Q: The target is a transglycosylase SLT domain-containing protein from a Gammaproteobacteria bacterium, and the binder is a 76-residue miniprotein. The sequences come first.
Target sequence: MKKIITFILLISLPNLSYATDFGSFSCGQIIDFERDNNKAQMYAISLWFAGYIEGRNIETGEKKFILADPEALYALLEKECREKPDFNSFFVASRVYNRGY
Starting binder sequence: SEPTVAELIDRLEQAGKVAAGGEASPLTRSVVDHLRRNATPDQRDAIQQGVNAFADGLAAAVPPDKRREIRRIQAQ

Structure prediction before any mutation:
């Protein structure tokens, strides 16, 4: 986290205020953040997905992804987004969760 | 008036405990431990964004009574 935040503080990208509840990024944005090395937004999306997984595990009783780190979580979302570029983060997170361990 | 990094991490842990109805799960514990080990005060704004994002993810997946409690923790 510290190294990631330090690296990206020097590069300014367009301000991307998204969704009333912070969790509705487009897949285009997820792909663009990785392309542009926007580590702060990538980390925020990773923590969003960790929270989503946590809530899903609690409600389903499953124990999926309990040891995944933030970078691994982002990679899972980005991979799914490249397959479904017109989706938003919620739809792809649901798809990744349903297929994962 | 602005929460410290430590207070923000405590909010994340509290949201995870509310969602779980008890002790924090291994996933929440892993995130909390990562932040406590690595976060510094100059990262406060980025950490606040991440903590709010975690709570938003939880709120998206839990029933309304837990969602309301998580939102209340976010608004502290």
């Amino acid at each position: 986290m510290k190294k990631i935040i330090t690296f990206i503080l020097l590069i300014s990208l367009p301000n991307l205020s998204y969704a009333t509840d912070f969790g509705s990024f487009s897949c285009g944005q997820i792909i663009d953040f990785e392309r542009d090395n926007n580590k702060a937004q990538m980390y925020a999306i990773s923590l969003w997905f960790a929270g989503y997984i946590e809530g899903r595990n609690i409600e389903t009783g499953e124990k999926k992804f309990i040891l995944a780190d933030p970078e691994a979580l982002y990679a899972l979302l980005e991979k799914e987004c490249r397959e479904k570029p017109d989706f938003n983060s919620f739809f792809v997170a649901s798809r990744v969760y349903n297929r994962g361990y | 008036s602005e929460p410290t990094v430590a207070e923000l991490i405590d909010r994340l842990e509290q949201a995870g405990k509310v969602a779980a109805g008890g002790e924090a799960s291994p996933l929440t514990r892993s995130v909390v431990d990562h932040l406590r080990r690595n976060a510094t005060p100059d990262q406060r704004d980025a950490i606040q964004q991440g903590v709010n994002a975690f709570a938003d993810g939880l709120a998206a997946a839990v029933p309304p009574d837990k969602r309301r409690e998580i939102r209340r923790i976010q608004a502290q």
What does the binding site look like?

A: It is mostly helical and largely greasy. Tyr43, Leu47, Trp48, Ala50, Gly51, Tyr52 and Ile53 form much of it, with Phe22 and the loop from Phe65 to Asp69 alongside. Glu54, Glu59 and Glu71 add negative charge. The binder meets this surface mainly with its second and third helices. The structures are models, and every effect on binding described here comes from a computed judgment of the interface, not from a laboratory measurement.

Q: Take Q43E + R71D. Gln43, on the binder's third helix, has no steady target contact, and Arg71, on the fourth, only grazes the target's Asp21. Would swapping the parent sequence for this design improve the hit?

A: Yes, an improvement is predicted, and this design becomes the parent sequence. Glu43 now packs on the target's Tyr43, while Asp71 touches nothing steadily. The pose also shifts, bringing binder Ser30 into an H-bond with the backbone of target Ala68. Removing a positive charge near Asp21 seems unlikely to explain a gain, and the contacts don't show which change matters.

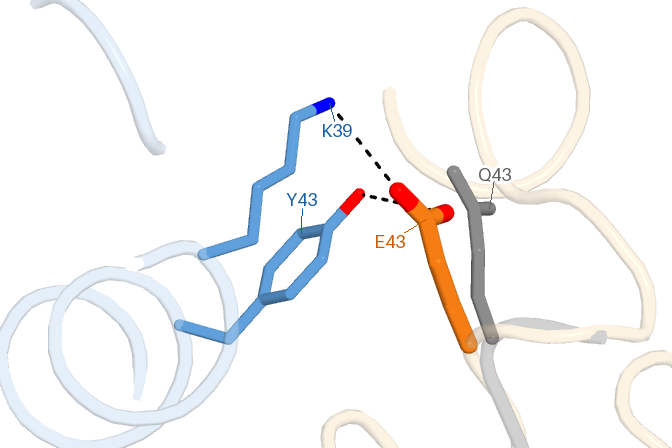
Q43E beside the target's Lys39 and Tyr43, with the old side chain gray, the new one orange, the target's residues blue, and the old binder laid onto the new pose. Only one of the repeated predictions is pictured each time, with dashes for its possible hydrogen bonds; the text goes by what most predictions agree on, which may be fewer bonds.

Q: Next is L58I + A60V, both on the third helix. Leu58 packs on the target's Phe7, Gly51 and Glu54; Ala60 lightly meets Trp48, Tyr52 and Phe90. After these changes, how well does the binder bind?

A: Probably better than before, so both changes carry forward. Ile58 keeps its packing on Gly51 and gains a backbone-to-backbone H-bond there, but gives up Phe7 and Glu54. Val60 packs on Phe90. Val's extra greasy bulk is one possible reason, though the two changes are not separated.

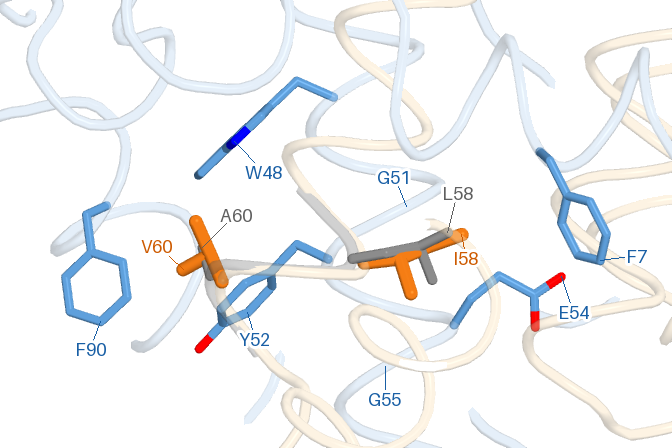
L58I and A60V, shown with the target's Phe7, Trp48, Gly51, Tyr52, Glu54, Gly55 and Phe90.

Q: Now S30D + E43W. Ser30, on the second helix, H-bonds to the backbone of target Ala68, and Glu43 packs on Tyr43. Does this design bind more tightly than the parent sequence?

A: No; predicted binding is far weaker, and the parent sequence stays. Trp43 still packs on Tyr43, but Asp30 only brushes Ile66, Leu67 and Ala68. The pose shifts, and binder Leu27 loses its packing on Ala50. The lost H-bond at position 30 may contribute, but Trp43 could share the blame.

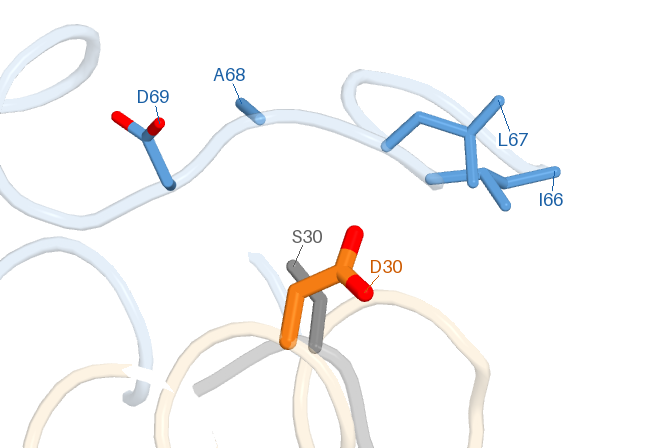
S30D near the target's Ile66, Leu67, Ala68 and Asp69.

Q: Does R11Q + Q49L hurt binding? Arg11, on the first helix, has no steady contact. Gln49, on the third, packs on the target's Phe22 and Ala44 and H-bonds to Gln41.

A: No, predicted binding is essentially unchanged, and the parent sequence stays. Leu49 loses the H-bond but keeps the packing on Phe22 and Ala44; Gln11 only grazes Ile11. The retained greasy contact may offset the lost polar one.

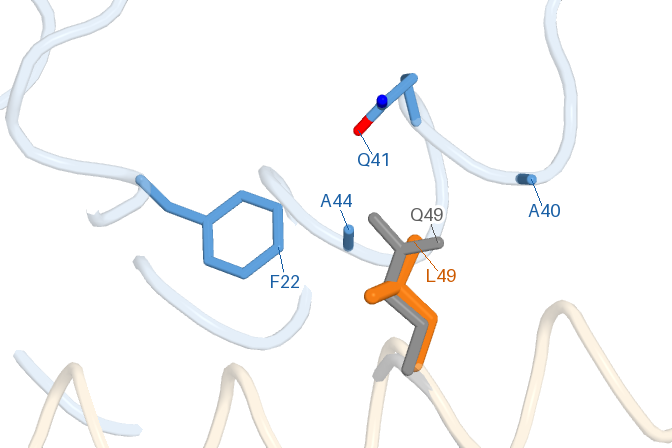
Q49L with the target's Phe22, Ala40, Gln41 and Ala44.

Q: H34F is a single change. His34, on the second helix, packs on the target's Asp69, Pro70 and Glu71. Would making it improve the hit?

A: No, the model calls it a lateral change, so it isn't adopted. Phe34 packs on the same three residues. Both side chains are aromatic rings, which may be why one substitutes for the other.

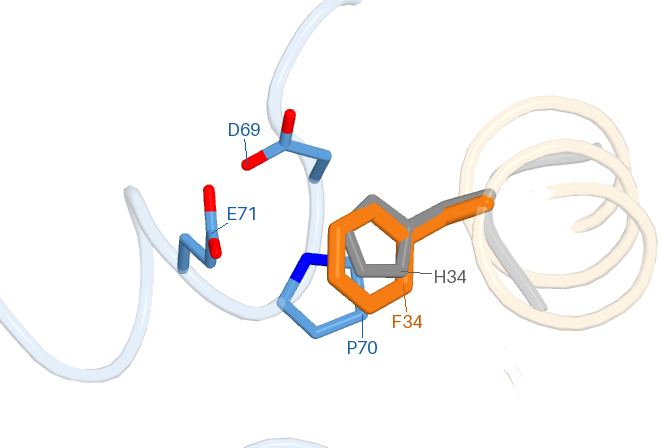
H34F against the target's Asp69, Pro70 and Glu71.

Q: I47M is also a single change. Ile47, on the third helix, packs on the target's Tyr43. How well does the binder bind afterward?

A: Probably about as well as before, and the parent sequence stays. Met47 still packs on Tyr43, plausibly because it too is large and greasy. Elsewhere, Leu27 loses packing on Ala50 and Ile66, while Ile58 gains packing on Glu54.

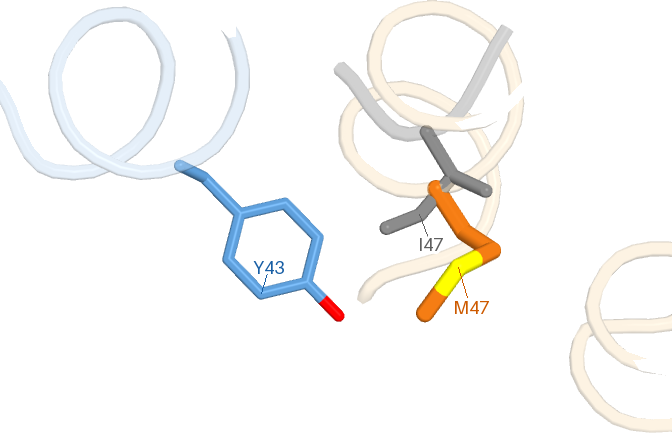
I47M facing the target's Tyr43.

Q: In E43L + N52P, Glu43 starts out packed on the target's Tyr43, and Asn52, also on the third helix, just grazes Asn15. Does this design bind more tightly than the parent sequence?

A: No, binding is predicted to be essentially unchanged, and neither change is kept. Leu43 still packs on Tyr43, and Pro52 has no steady contact. The pose shifts and Leu27 loses some contacts. At position 43, packing may matter more than charge.

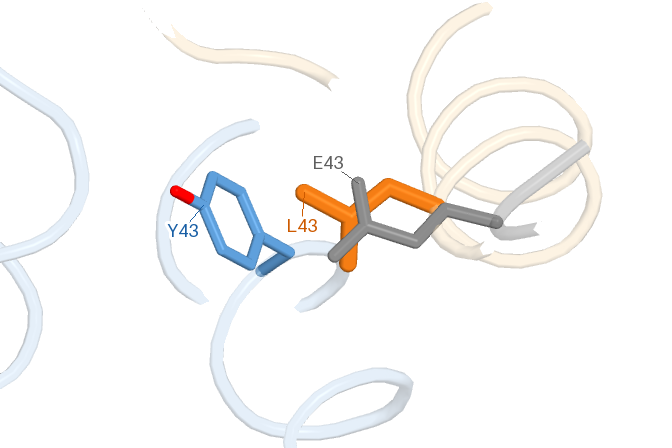
E43L next to the target's Tyr43.

Q: Does G57Q, on its own, hurt binding? Gly57 lies on the third helix and only skims the target's Trp48, Gly51 and Tyr52.

A: No, it is predicted to help, and the parent sequence now carries Gln57. The new side chain packs on all three of those residues. The pose shifts too: His34 now packs on and H-bonds to Tyr43, while Leu27 loses Ala50. Glycine has no side chain to offer, so the likely reason is Gln's added reach.

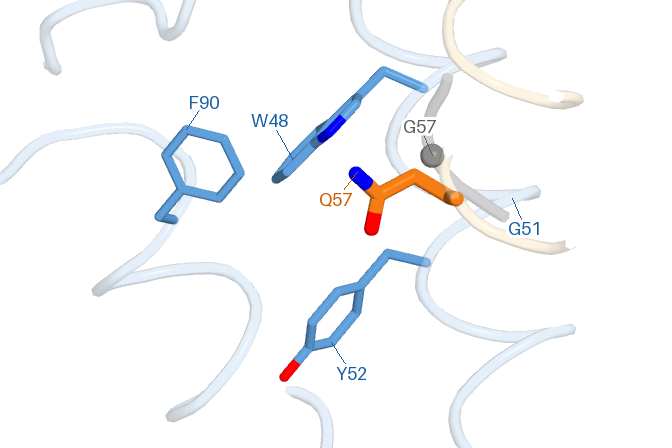
G57Q with the target's Trp48, Gly51, Tyr52 and Phe90.

Q: Next, I47A + A53I. Ile47 packs on the target's Tyr43; Ala53, a little farther along the third helix, packs on Phe22 and Trp48. Would this design improve the hit?

A: No, the prediction is a large setback, and the parent sequence stays. Ala47 has no steady contact, and Ile53 keeps Trp48 but loses Phe22. Leu27 also loses Ile66 and Ala68. The missing greasy bulk at position 47 is a plausible cause, but Ile53 can't be cleared.

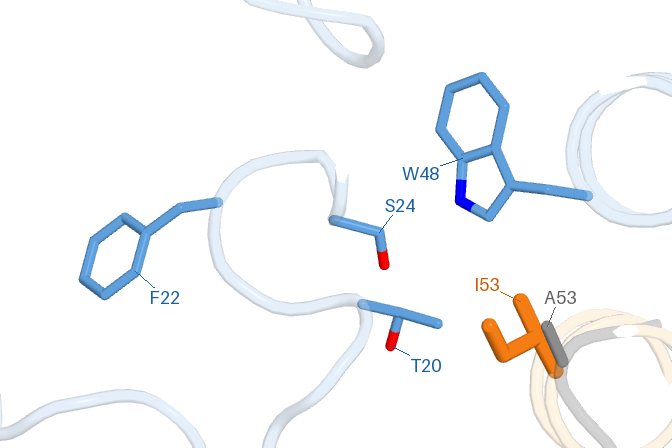
A53I near the target's Thr20, Phe22, Ser24 and Trp48.

Q: Then G50N + V51A. Gly50 lightly touches the target's Ala44, Leu47 and Trp48, and Val51 lightly touches Leu47. With both changed, how well does the binder bind?

A: Probably much less well than before, so neither is kept. Asn50 packs on Phe25, and Ala51 touches nothing steadily. The pose shifts, and the H-bonds from Ser30 to the backbone of Ala68 and from His34 to Tyr43 disappear. Asn may be too bulky where glycine sat close to the target, though V51A could also contribute.

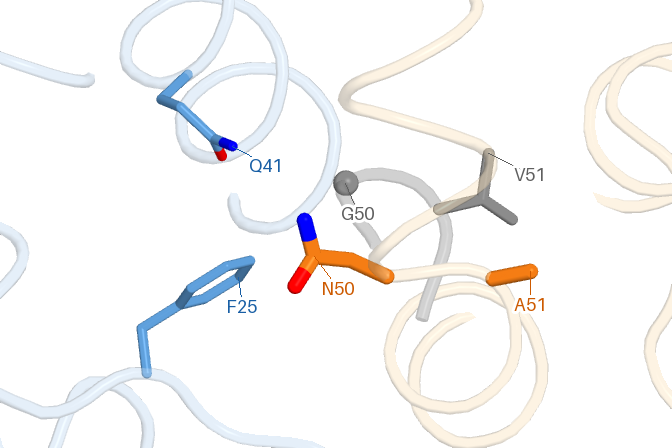
G50N and V51A with the target's Phe25 and Gln41, the old binder laid onto the new pose.

Q: T28K + N38W changes both ends of the second helix. Thr28 H-bonds to the target's Glu54 through both its backbone and its side chain; Asn38's backbone H-bonds to Lys39. Does the design bind more tightly than the parent sequence?

A: No; predicted binding is far weaker, and the parent sequence stays. The model gives no reliable placement for this design, so there are no new contacts to read. Lys should suit Glu54 by charge, so charge doesn't explain the drop. The greater size of both side chains might.

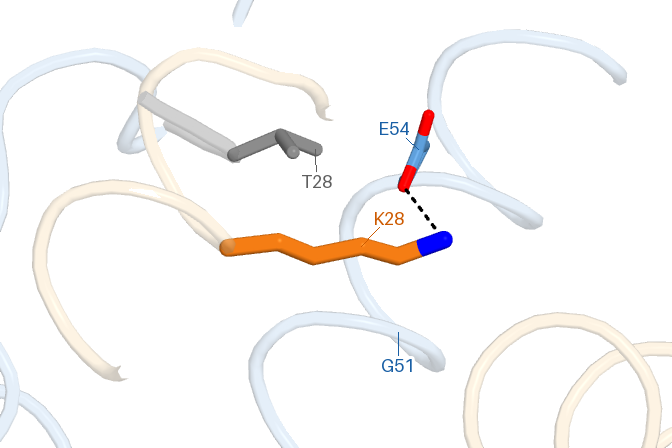
T28K beside the target's Gly51 and Glu54.

Q: Does A53L + Q57N hurt binding? Ala53 packs on the target's Phe22 and Trp48, and Gln57 packs on Trp48, Gly51 and Tyr52.

A: No, binding is predicted to be essentially unchanged, and the parent sequence stays. Leu53 packs on Gly23, Phe25 and Trp48. Asn57 keeps Gly51 and Tyr52 and H-bonds to the backbone of Trp48. That polar contact may make up for the shorter side chain.

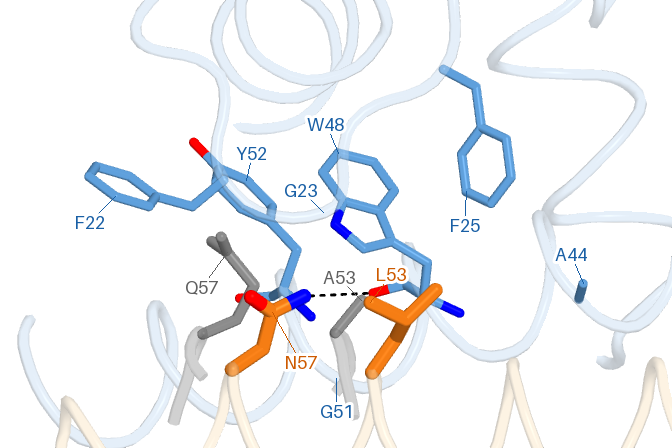
A53L and Q57N with the target's Phe22, Gly23, Phe25, Ala44, Trp48, Gly51 and Tyr52.

Q: Consider A39R + F54S. Ala39, in the loop after the second helix, grazes the target's Tyr43; Phe54, on the third helix, packs on Ala50, Gly51 and Glu54. Would this design improve the hit?

A: No, a large setback is predicted, and neither change is kept. Arg39 forms a salt bridge with Glu71 and an H-bond to Tyr43, yet Ser54 packs only on Ala44. The pose shifts and Leu27 loses Ile66 and Ala68. Replacing a large aromatic with a small polar residue is the likelier cause, though the pair is not separated.

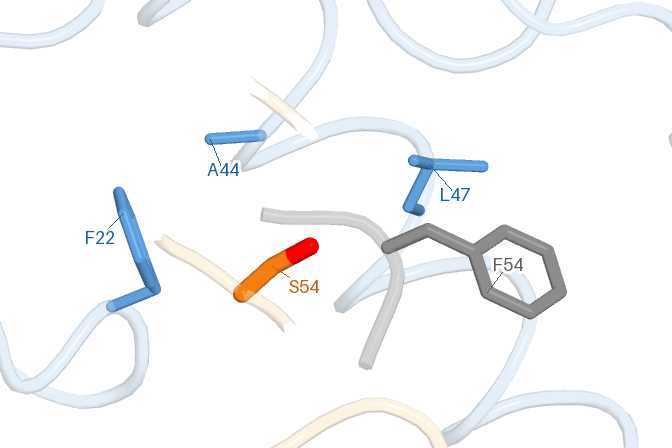
F54S near the target's Phe22, Ala44 and Leu47, the old binder laid onto the new pose.

Q: With V31R + A53Q, how well does the binder bind? Val31, on the second helix, packs on the target's Pro70, and Ala53 packs on Phe22 and Trp48.

A: Probably much less well than before, and the parent sequence stays. Again the modelled placement is too uncertain to read contacts from. Both changes put longer, polar side chains where small greasy ones packed, which may be the problem.

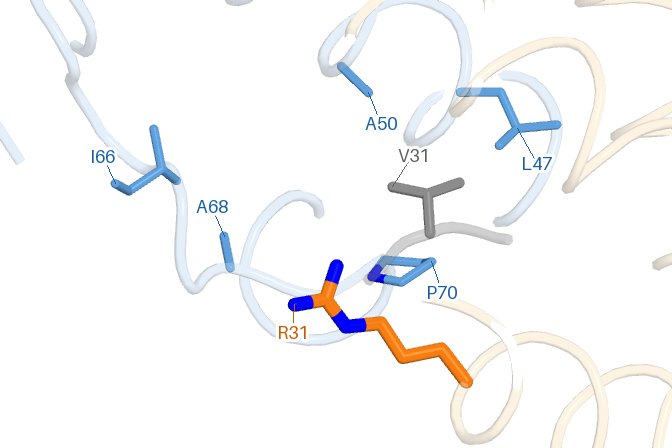
V31R with the target's Leu47, Ala50, Ile66, Ala68 and Pro70, the variant laid onto the earlier design's pose.

Q: E43L returns, now as E43L + V60K. Glu43 packs on the target's Lys39, Ala40 and Tyr43, and Val60 lightly touches Glu59. Does this design bind more tightly than the parent sequence?

A: No, predicted binding is essentially unchanged, and the parent sequence stays. Leu43 packs on the same three residues. Lys60 still only grazes Glu59, so its opposite charge may be too loosely placed to help.

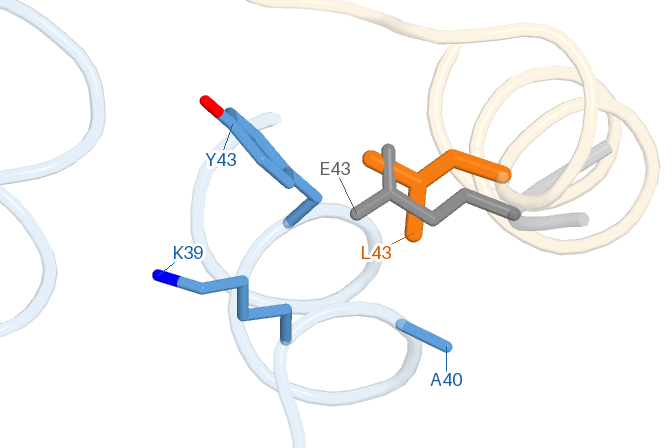
E43L against the target's Lys39, Ala40 and Tyr43.

Q: Does H34F + Q57N hurt binding? His34 now H-bonds to the target's Tyr43 and packs on Tyr43, Pro70 and Glu71; Gln57 packs on Trp48, Gly51 and Tyr52.

A: No, binding is predicted to hold about level, and neither change is adopted. Phe34 loses the H-bond but keeps the packing and adds Asp69. Asn57 H-bonds to the backbone of Trp48 and keeps Gly51 and Tyr52. The aromatic ring at 34 and the amide at 57 may preserve enough, even as Leu35 and Ile47 lose Tyr43.

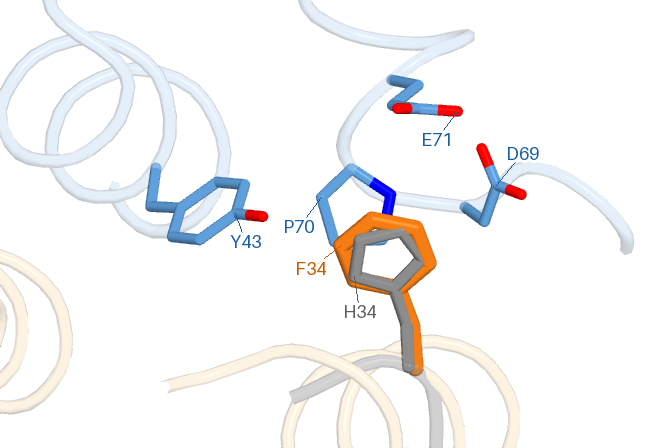
H34F with the target's Tyr43, Asp69, Pro70 and Glu71.

Q: And E43Q + A46G? Glu43 packs on the target's Lys39, Ala40 and Tyr43, and Ala46, one turn along the third helix, packs on Ala40. Would this design improve the hit?

A: No, it is predicted to be a lateral change, and the parent sequence stays. Gln43 packs on the same three residues, while Gly46 only skims Ala40, Tyr43 and Ala44. Gln is close to Glu in size, which may be why losing the charge costs little.

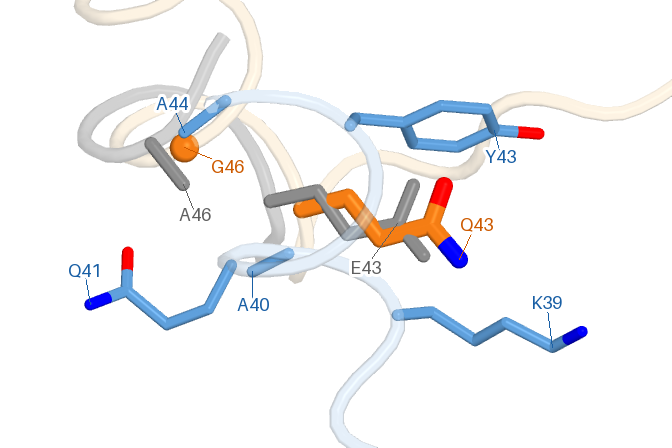
E43Q and A46G with the target's Lys39, Ala40, Gln41, Tyr43 and Ala44.

Q: Which sequence stands as the overall best?

A: The one carrying Q43E, R71D, L58I, A60V and G57Q, predicted to bind far better than the starting binder.
Final binder sequence: SEPTVAELIDRLEQAGKVAAGGEASPLTRSVVDHLRRNATPDERDAIQQGVNAFADQIAVAVPPDKRREIDRIQAQ

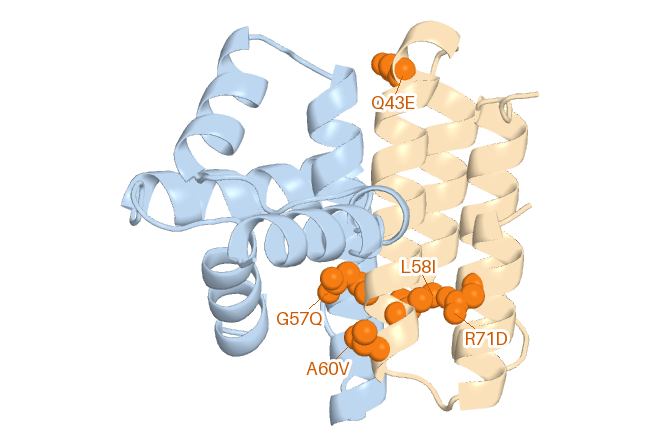
The whole final complex, target pale blue and binder pale orange, with the side chains that differ from the start as orange spheres.

Q: What does this target want from a binder?

A: The predictions favor a greasy core with a few well-placed polar contacts. On the second helix, Leu27 packs on Ile53, Ile66 and Ala68, while Thr28 and Ser30 supply H-bonds to Glu54 and the backbone of Ala68. Changes at 28 and 30 coincide with large predicted losses, always alongside another change. Position 34 accepts either aromatic tried, His or Phe.

On the third helix, Phe54 looks worth keeping, and position 47 favors a large greasy residue: Met holds level, while Ala appears in a much weaker pair. Position 57 gives the clearest lesson, since Gln replacing Gly helps by itself; Asn also seems acceptable. Position 43 tolerates Glu, Gln or Leu, so its charge looks optional. Position 53 accepts Ala or Leu, but Ile and Gln both appear in failing pairs.

The predictions advise against bulk at Gly50, polar chains in place of Val31, and trusting a new salt bridge to rescue lost packing. Most of these warnings come from paired changes, so they remain tentative.